User: Which surface of the target does this binder cover? The target is a DUF934 domain-containing protein from Burkholderiales, possibly just one domain of it, and the binder is a 64-residue minibinder.

Target: MPEASHPDHLIRAGRLQADDARLFTPEADGPADQTPPDEPGWLVTLATWKAAAATLRARRHPVGVQLPPDARLDELTGPDGELDRAALSFIAIEFPVYTDGRGYSLAQLLRRRYGWDGELRAVGDVMIDTIHYQARVGFDSFLVKPGHDPQRALAAFRTFSVHYQHTYPAPLAA

Starting binder: SGDDEEEEKEIEKLKKLIMSLFAELRKRGKNNERIEKIRKAFFKAKSFDELFDIFLELLEELNK

The two are predicted to dock like this:
Amino acid sequence: MPEASHPDHLIRAGRLQADDARLFTPEADGPADQTPPDEPGWLVTLATWKAAAATLRARRHPVGVQLPPDARLDELTGPDGELDRAALSFIAIEFPVYTDGRGYSLAQLLRRRYGWDGELRAVGDVMIDTIHYQARVGFDSFLVKPGHDPQRALAAFRTFSVHYQHTYPAPLAA
Amino acid sequence: SGDDEEEEKEIEKLKKLIMSLFAELRKRGKNNERIEKIRKAFFKAKSFDELFDIFLELLEELNK
């Protein structure tokens, strides 16, 4: 089977693994507050979270939420101004281009101001060259862009960390 | 050497990230003496470590 194995592109816990998150895409002609089935592994957009927050918070299985780079984090919080850790399985931040610095700002706000202690995932234009920058601001998983070799991303990250070890964290999963 | 060439590519990508933050600060109307000091330091910086410190300082200013 020629496509039985695509390379695993998710770097998490210092290892490559398959991306088992499924991004929910609402039907264009359906209601705005559509939600995925109540089962593990769903990722919703911030727009879906805003439209359906009460339903999503009541699920048995939490969802991941993908943030655009211009996200307002008060759209993700509940009535108490806090993140709902029980309802969020992880937070993903989209990088539309690898040179966009706004996702780094969101990561720092999430970790420092909102106290997010769950998984924080970089997605989109995630390149081997930028993963260690993202790690240093609080990202702890990285979905490597299709067309790039994730094994080389890990190897390059290790090599760079040796050169600058006073300034680099160990992988967050350890 | 290939390691030197790869490090130069890393520095250039970091510079592009820094320029993206200066653009975002401008878009948000943030301009102060600290930001101008950081901008001057950016144009003098040569090492990855100097540039990464600048990047972190700009994130701090952006998040204020």
């Amino acid at each position: 089977m020629p496509e039985a194995s695509h390379p695993d592109h998710l770097i998490r816990a210092g290892r490559l693994q398959a991306d088992d998150a499924r991004l929910f895409t609402p039907e264009a002609d359906g209601p705005a507050d559509q939600t995925p089935p109540d089962e593990p592994g769903w990722l919703v957009t911030l727009a879906t979270w805003k439209a359906a927050a009460a339903t999503l918070r009541a699920r048995r299985h939490p969802v991941g939420v993908q943030l655009p780079p211009d996200a307002r984090l008060d759209e993700l919080t509940g009535p108490d101004g806090e993140l709902d850790r029980a309802a969020l399985s992880f937070i993903a931040i989209e990088f539309p281009v690898y040179t966009d610095g706004r996702g780094y700002s969101l990561a720092q706000l999430l970790r420092r101001r909102y106290g997010w202690d769950g998984e924080l995932r970089a997605v989109g234009d995630v390149m081997i060259d930028t993963i260690h920058y993202q790690a240093r601001v609080g990202f702890d998983s990285f979905l490597v862009k299709p067309g790039h070799d994730p094994q080389r991303a890990l190897a390059a990250f290790r090599t760079f960390s040796v050169h600058y070890q006073h300034t680099y964290p160990a992988p967050l999963a350890a | 050497s290939g390691d030197d060439e790869e490090e130069e590519k890393e520095i250039e990508k970091l510079k592009k990230l820094i320029m993206s933050l200066f653009a975002e600060l401008r878009k948000r109307g943030k301009n102060n003496e600290r930001i101008e000091k950081i901008r001057k330091a950016f144009f003098k910086a040569k090492s990855f470590d100097e540039l990464f410190d600048i990047f972190l300082e700009l994130l701090e200013e952006l998040n204020k």

Model: It covers a patch of helices and loops. On the target, the binder's first helix runs past Asp129, Tyr133, Thr99, Gly101 and Arg102, while its third lies against Tyr133, Arg136, Tyr104 and Ser105. All the structures and outcomes here are computed, not measured. Each variant is compared with the parent, the best design up to that point.

User: Would I regret ordering the binder with aspartate 49 to glutamate?

Model: Not really; predicted binding is about the same. Neither side chain holds a steady contact with the target from this spot on the third helix, and the charge is unchanged. The starting design remains the parent.

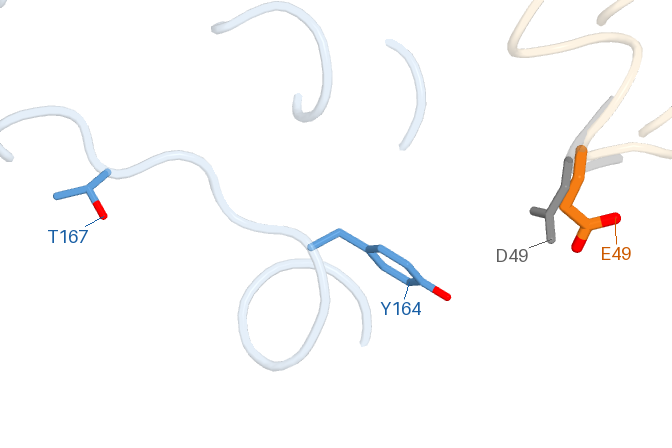
Binder aspartate 49 to glutamate near target Tyr164 and Thr167, with the old side chain gray, the new one orange and target residues blue. Dashes in these pictures mark polar contacts in a single prediction; the discussion ignores those that don't recur across predictions.

User: Is binding lost with glutamate 7 to alanine plus phenylalanine 55 to serine?

Model: Yes, predicted binding declines sharply, and the binder cannot be placed reliably. Its Glu7 has no lasting contact in the parent, whereas its Phe55 rests against target Tyr104. Trading that ring for a small polar group is the likelier cause, though the mutations are not separated.

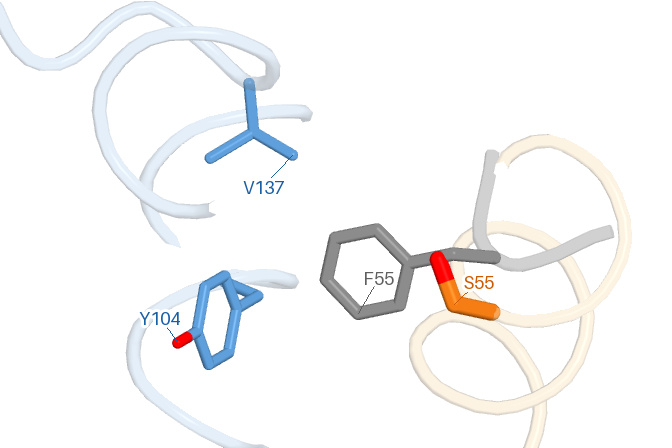
Binder phenylalanine 55 to serine, with target Tyr104 and Val137.

User: If we make glutamate 24 to lysine, do we lose affinity?

Model: Yes, predicted affinity falls steeply. Binder Glu24, on the first helix, lies against target Arg102. The lysine meets target Thr99 instead, and the pose shifts, gaining contacts at target Arg136 but losing the hydrogen bond from the side chain of binder Glu10 to target Tyr133. Repulsion between the lysine and Arg102 is a plausible trigger.

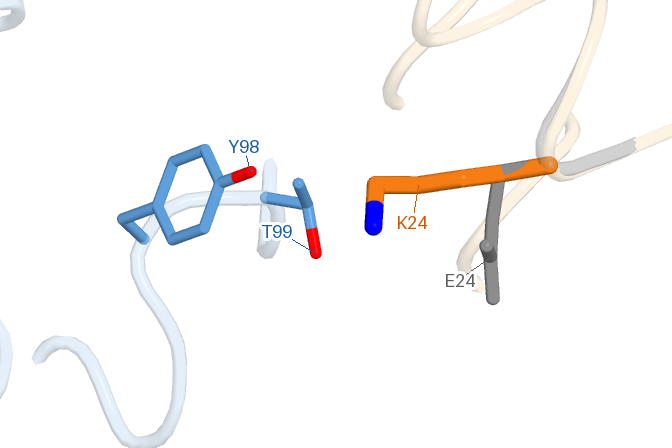
Binder glutamate 24 to lysine, with target Tyr98 and Thr99 and the old binder laid onto the new pose.

User: Does the variant with leucine 17 to valine and glutamate 60 to aspartate bind more tightly than the parent?

Model: Yes, more tightly in the prediction, so it becomes the parent. Binder Val17 keeps the leucine's packing on target Thr99 and Tyr104 but no longer reaches Tyr133. On the third helix, where Glu60 had no steady partner, Asp60 hydrogen-bonds to target Gln108 and forms a salt bridge with Arg112. Binder Phe55 also picks up target Val137, while binder Glu10 loses a hydrogen bond to Tyr133. The shorter acid seems well placed for its polar partners, but either mutation could supply the gain.

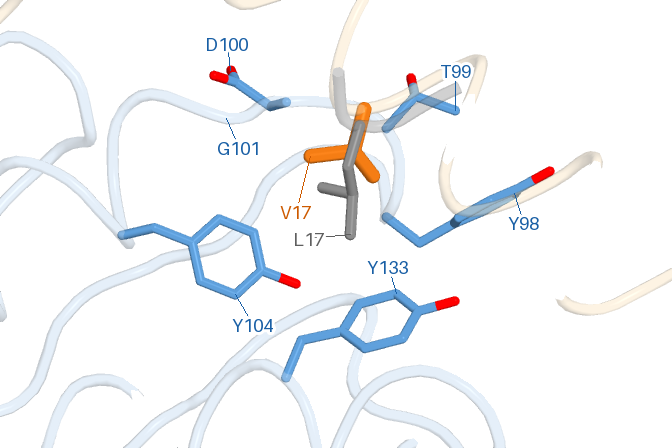
Binder leucine 17 to valine, with target Thr99, Tyr104 and Tyr133 among the surrounding residues.

User: Would it bind better or worse after valine 17 to serine and phenylalanine 52 to methionine?

Model: Much worse, by the prediction. Binder Ser17 gives up the valine's contacts with target Thr99 and Tyr104. Binder Met52 touches target Tyr104 and Tyr133, where the phenylalanine lay against Tyr133 and Arg136. The pose shifts, pulling binder Lys13 off target Tyr98 and Asp129. Losing a nonpolar side chain and a flat ring together may leave too little to seat the helices.

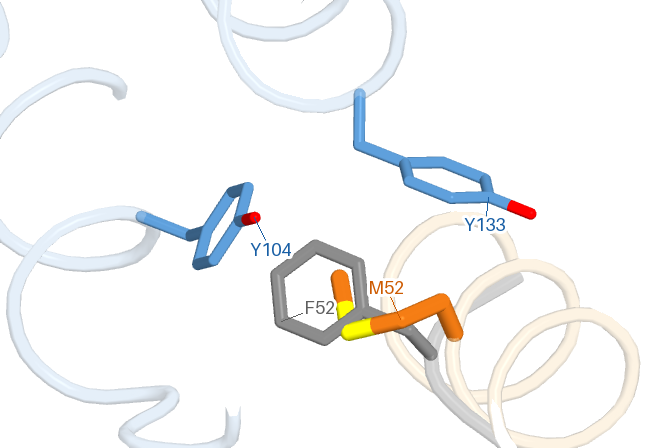
Binder phenylalanine 52 to methionine, with target Tyr104 and Tyr133 and the old binder laid onto the new pose.

User: Is glutamate 10 to glutamine something I'd regret ordering?

Model: No, it improves predicted binding and is carried forward. In the parent, binder Glu10 bonds to target Tyr133 only through the backbone. Gln10 keeps that bond and adds hydrogen bonds to Tyr133 and to both the side chain and backbone of target Asp129. An amide can donate hydrogen bonds to an acid that a glutamate would repel, which probably explains the gain.

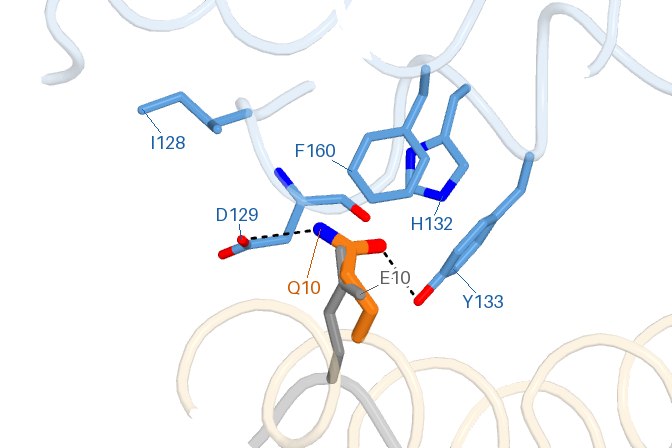
Binder glutamate 10 to glutamine, with target Asp129, His132 and Tyr133 among its neighbors.

User: On this parent, is binding lost with aspartate 49 to glutamate?

Model: No, it is predicted to be preserved. Binder Asp49 only grazes target Tyr164, while the longer glutamate reaches a salt bridge with target Arg136. That brings no clear benefit, perhaps because water competes for charges at the rim of an interface. The parent stays.

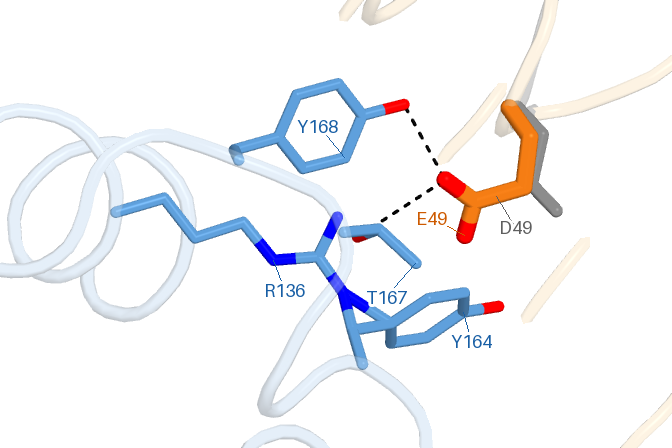
Binder aspartate 49 to glutamate, with target Arg136, Tyr164, Thr167 and Tyr168.

User: If we make aspartate 3 to asparagine, do we lose affinity?

Model: No, predicted affinity is kept, with no reason to replace the parent. This position, at the start of the binder's first helix, does not engage the target with either side chain.

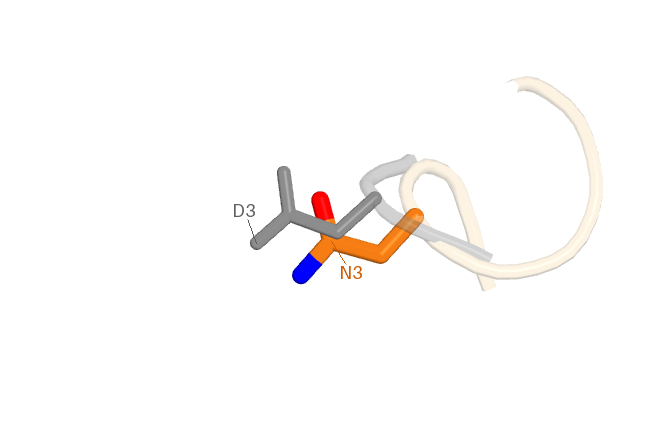
Binder aspartate 3 to asparagine, with no target residue close enough to draw.

User: Does the variant with glutamate 24 to serine and aspartate 60 to serine bind more tightly than the parent?

Model: No, far less tightly in the prediction. Binder Ser24 only brushes target Arg102, and Ser60 loses the links to target Gln108 and Arg112. Binder Asn63 also drops its hydrogen bond to Gln108. Serine is short and uncharged, so it probably cannot stand in for these acids, but their shares of the loss are unknown.

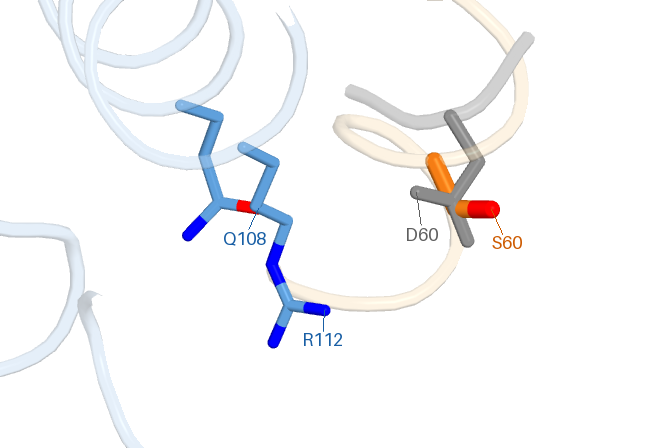
Binder aspartate 60 to serine, with target Gln108 and Arg112.

User: Would it bind better or worse after serine 20 to glutamate and phenylalanine 48 to leucine?

Model: Far worse, apparently, with no dependable pose predicted. In the parent, binder Ser20 hydrogen-bonds to the target backbone at Thr99 and Gly101, and binder Phe48 leans on target Tyr133. Glutamate is larger and cannot donate those bonds, so it may clash with the target there. The leucine's part cannot be separated out.

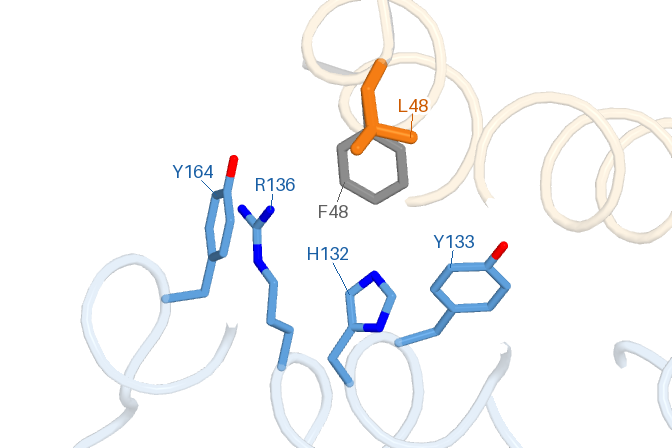
Binder phenylalanine 48 to leucine, laid onto the parent's pose, with target His132, Tyr133, Arg136 and Tyr164.

User: Would I regret ordering aspartate 49 to serine with leucine 59 to phenylalanine?

Model: Probably; predicted binding gets much worse, and no trustworthy complex emerges. Binder Asp49 hardly meets the target, but binder Leu59 sits against target Tyr104 and Ser105. I suspect the rigid ring fits poorly in the leucine's place, though the serine may contribute.

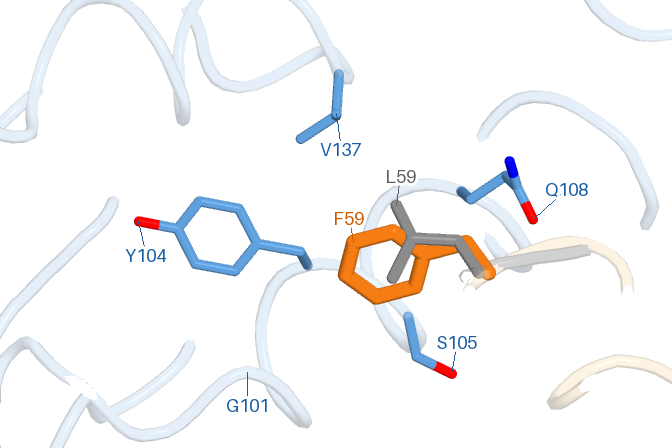
Binder leucine 59 to phenylalanine, laid onto the parent's pose, with target Gly101, Tyr104, Ser105, Gln108 and Val137.

User: Is binding lost with serine 20 to alanine and leucine 56 to alanine?

Model: Yes, predicted binding declines heavily. Binder Ala20 touches target Thr99 but has no hydroxyl to bond with the target backbone. Binder Leu56 only skims target Gln108 and Val137, and its replacement skims just Gln108. Binder Gln10 also loses hydrogen bonds to target Asp129 and Tyr133. The missing hydroxyl is a reasonable suspect, although trimming the leucine could disturb the binder's own packing.

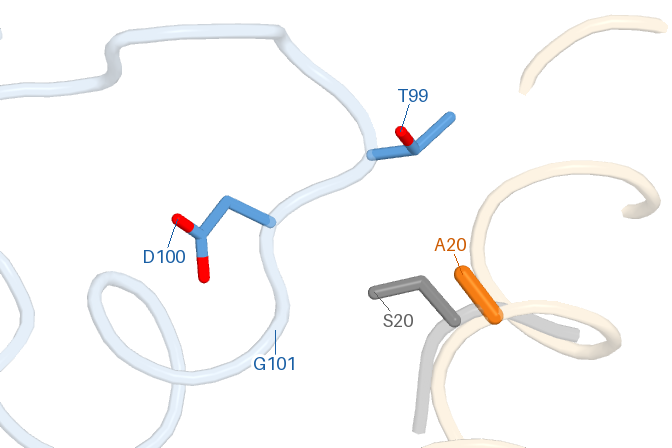
Binder serine 20 to alanine, with target Thr99, Asp100 and Gly101.

User: If we make phenylalanine 52 to tyrosine and leucine 59 to lysine, do we lose affinity?

Model: Yes, predicted affinity drops a long way, and the binder takes a different pose. Its Tyr52 lands by target Gly14, Arg158, Ser161 and Val162, and its Lys59 by target Leu172. Both positions abandon their packing on target Tyr133 and Tyr104, respectively. Adding a hydroxyl and a charge probably makes this nonpolar face harder to bury.

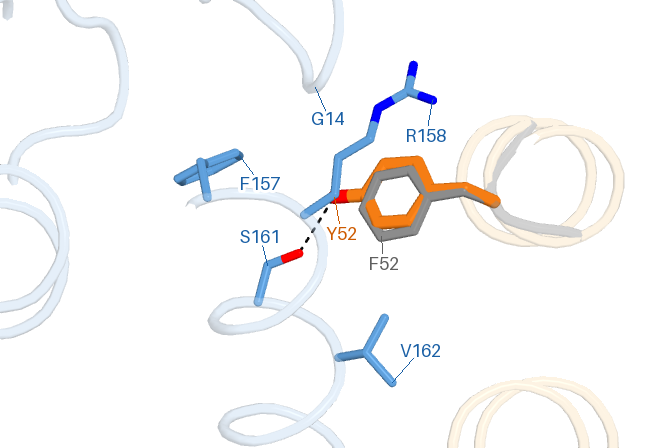
Binder phenylalanine 52 to tyrosine, with target Gly14, Arg158, Ser161 and Val162 nearby and the old binder laid onto the new pose.

User: Does the variant with phenylalanine 48 to alanine and aspartate 49 to glutamate bind more tightly than the parent?

Model: Yes, more tightly as modelled, and it becomes the parent. Binder Ala48 gives up the ring's contact with target Tyr133, and neither it nor Glu49 holds on to the target. The gains come on the binder's first helix: Glu6 trades an unfavorable approach to target Asp129 for a salt bridge with Arg152, and Lys13 meets target Met127. Binder Gln10 now packs against Tyr133, though it sheds some hydrogen bonds. Since Glu49 alone is neutral, removing the ring may be what lets the helix settle, but Ala48 is not tested by itself.

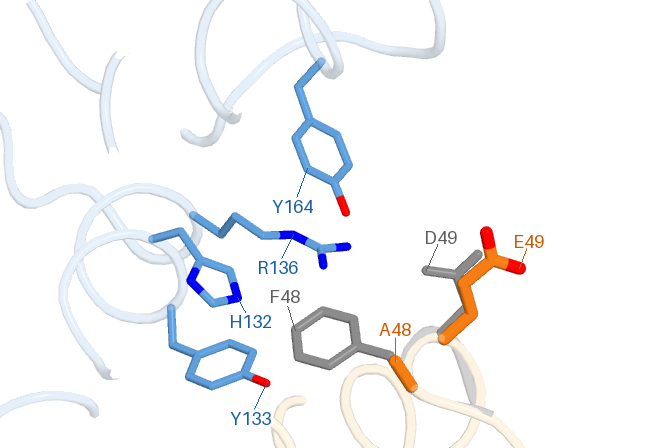
Binder phenylalanine 48 to alanine and aspartate 49 to glutamate, with target His132, Tyr133, Arg136 and Tyr164.

User: Would it bind better or worse after glutamate 24 to glutamine and leucine 62 to tyrosine?

Model: Neither; predicted binding is similar, so the parent stands. Binder Gln24 lies against target Arg102 as the glutamate does, suggesting that a negative charge is not essential there. Binder Tyr62 makes fuller contact with target Ser105 than the leucine, while binder Phe55 loses touch with target Val137. Small effects could be cancelling.

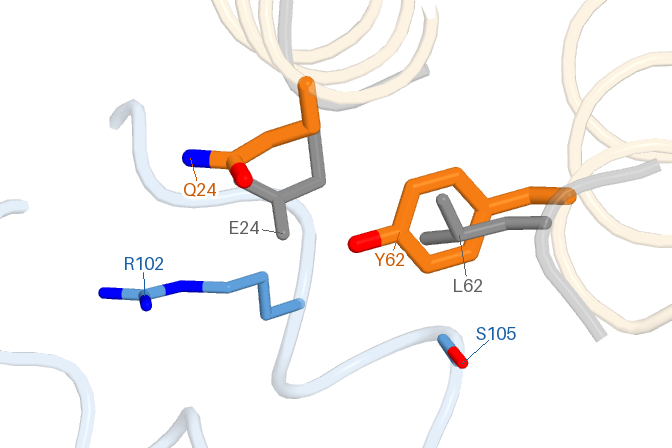
Binder leucine 62 to tyrosine and glutamate 24 to glutamine, with target Arg102 and Ser105.

User: Would I regret ordering leucine 59 to tyrosine with leucine 62 to valine?

Model: Probably; predicted binding is much poorer, and the binder's placement becomes uncertain. Its Leu62 has only a glancing contact with target Ser105, so suspicion falls on replacing Leu59 against target Tyr104 and Ser105. Phenylalanine, lysine and tyrosine there all accompany large losses, although each comes with a second mutation.

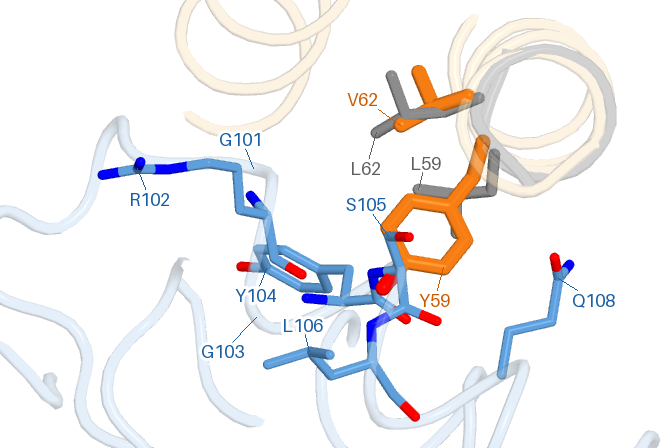
Binder leucine 59 to tyrosine and leucine 62 to valine, laid onto the parent's pose, beside target residues including Tyr104, Ser105 and Gln108.

User: Is binding lost with phenylalanine 55 to tyrosine?

Model: Yes, predicted binding declines severely, leaving no credible pose. Binder Phe55 nestles against target Tyr104 and Val137, and the only addition is a hydroxyl. That group probably lacks room or a hydrogen-bond partner. Together with the serine variant, this suggests the site needs both bulk and nonpolar character.

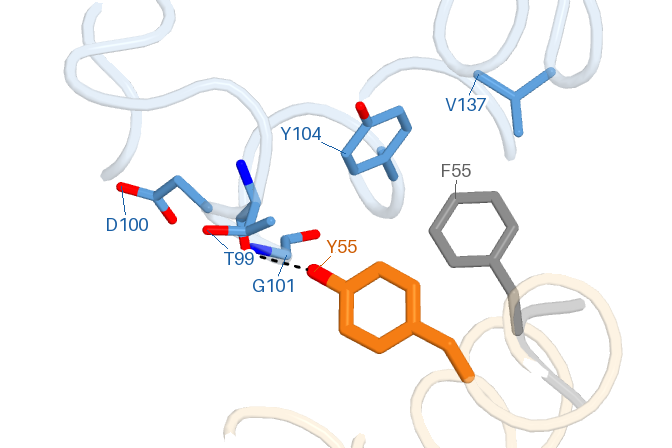
Binder phenylalanine 55 to tyrosine, with target Thr99, Asp100, Gly101, Tyr104 and Val137.

User: If we make glutamate 6 to arginine, do we lose affinity?

Model: No, predicted affinity is kept, and the parent is unchanged. The salt bridge to target Arg152 gives way to a pairing of like charges, while binder Glu49 gains a hydrogen bond to target Tyr164. These contacts do not fully explain the tolerance, but the salt bridge appears dispensable.

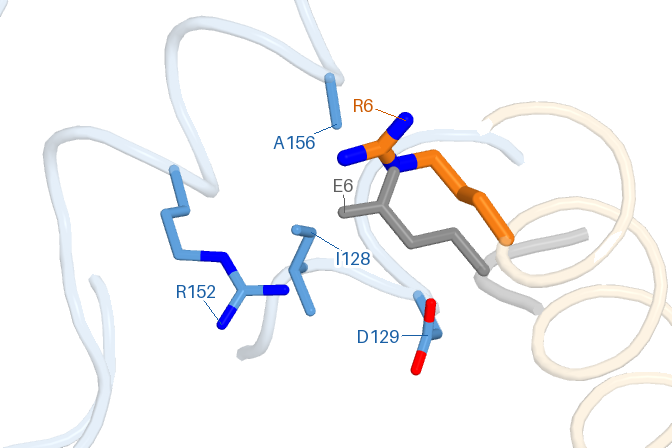
Binder glutamate 6 to arginine, with target Ile128, Asp129, Arg152 and Ala156.

User: Which design comes out best, and what does this target want from a binder?

Model: The best carries glutamate 10 to glutamine, leucine 17 to valine, phenylalanine 48 to alanine, aspartate 49 to glutamate and glutamate 60 to aspartate. It is predicted to bind far better than the starting design, with a confidently modelled interface.

Final binder: SGDDEEEEKQIEKLKKVIMSLFAELRKRGKNNERIEKIRKAFFKAKSAEELFDIFLELLDELNK

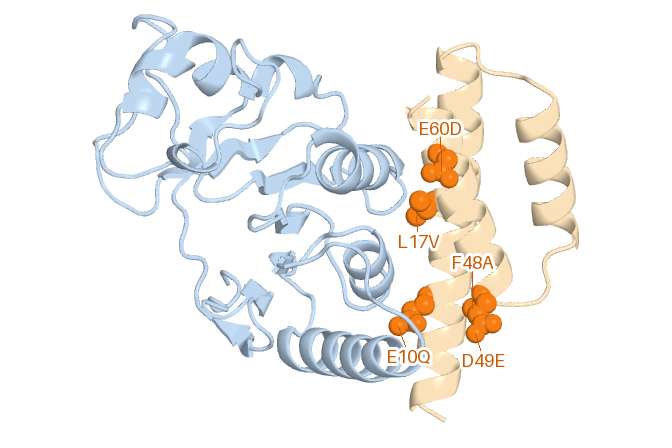
The whole final complex, with the target pale blue, the binder pale orange and side chains that differ from the start as orange spheres.

The predictions favor a nonpolar center, with binder Val17, Phe52, Phe55 and Leu59 covering target Thr99, Tyr104, Tyr133 and Val137. Around it, they favor a binder amide at position 10 beside target Asp129, a small hydroxyl at 20 for the target backbone at Thr99, glutamate or glutamine at 24 against target Arg102, and aspartate at 60 facing target Gln108 and Arg112. Binder position 48 can be small, and positions 3, 6 and 49 tolerate the single mutations tried.

The clearest things to avoid in the binder are lysine at 24 and tyrosine at 55, each predicted to be very costly alone. On the less direct evidence of paired mutations, the predictions also argue against serine at 17 or 60 and against replacing Ser20, Phe52 or Leu59.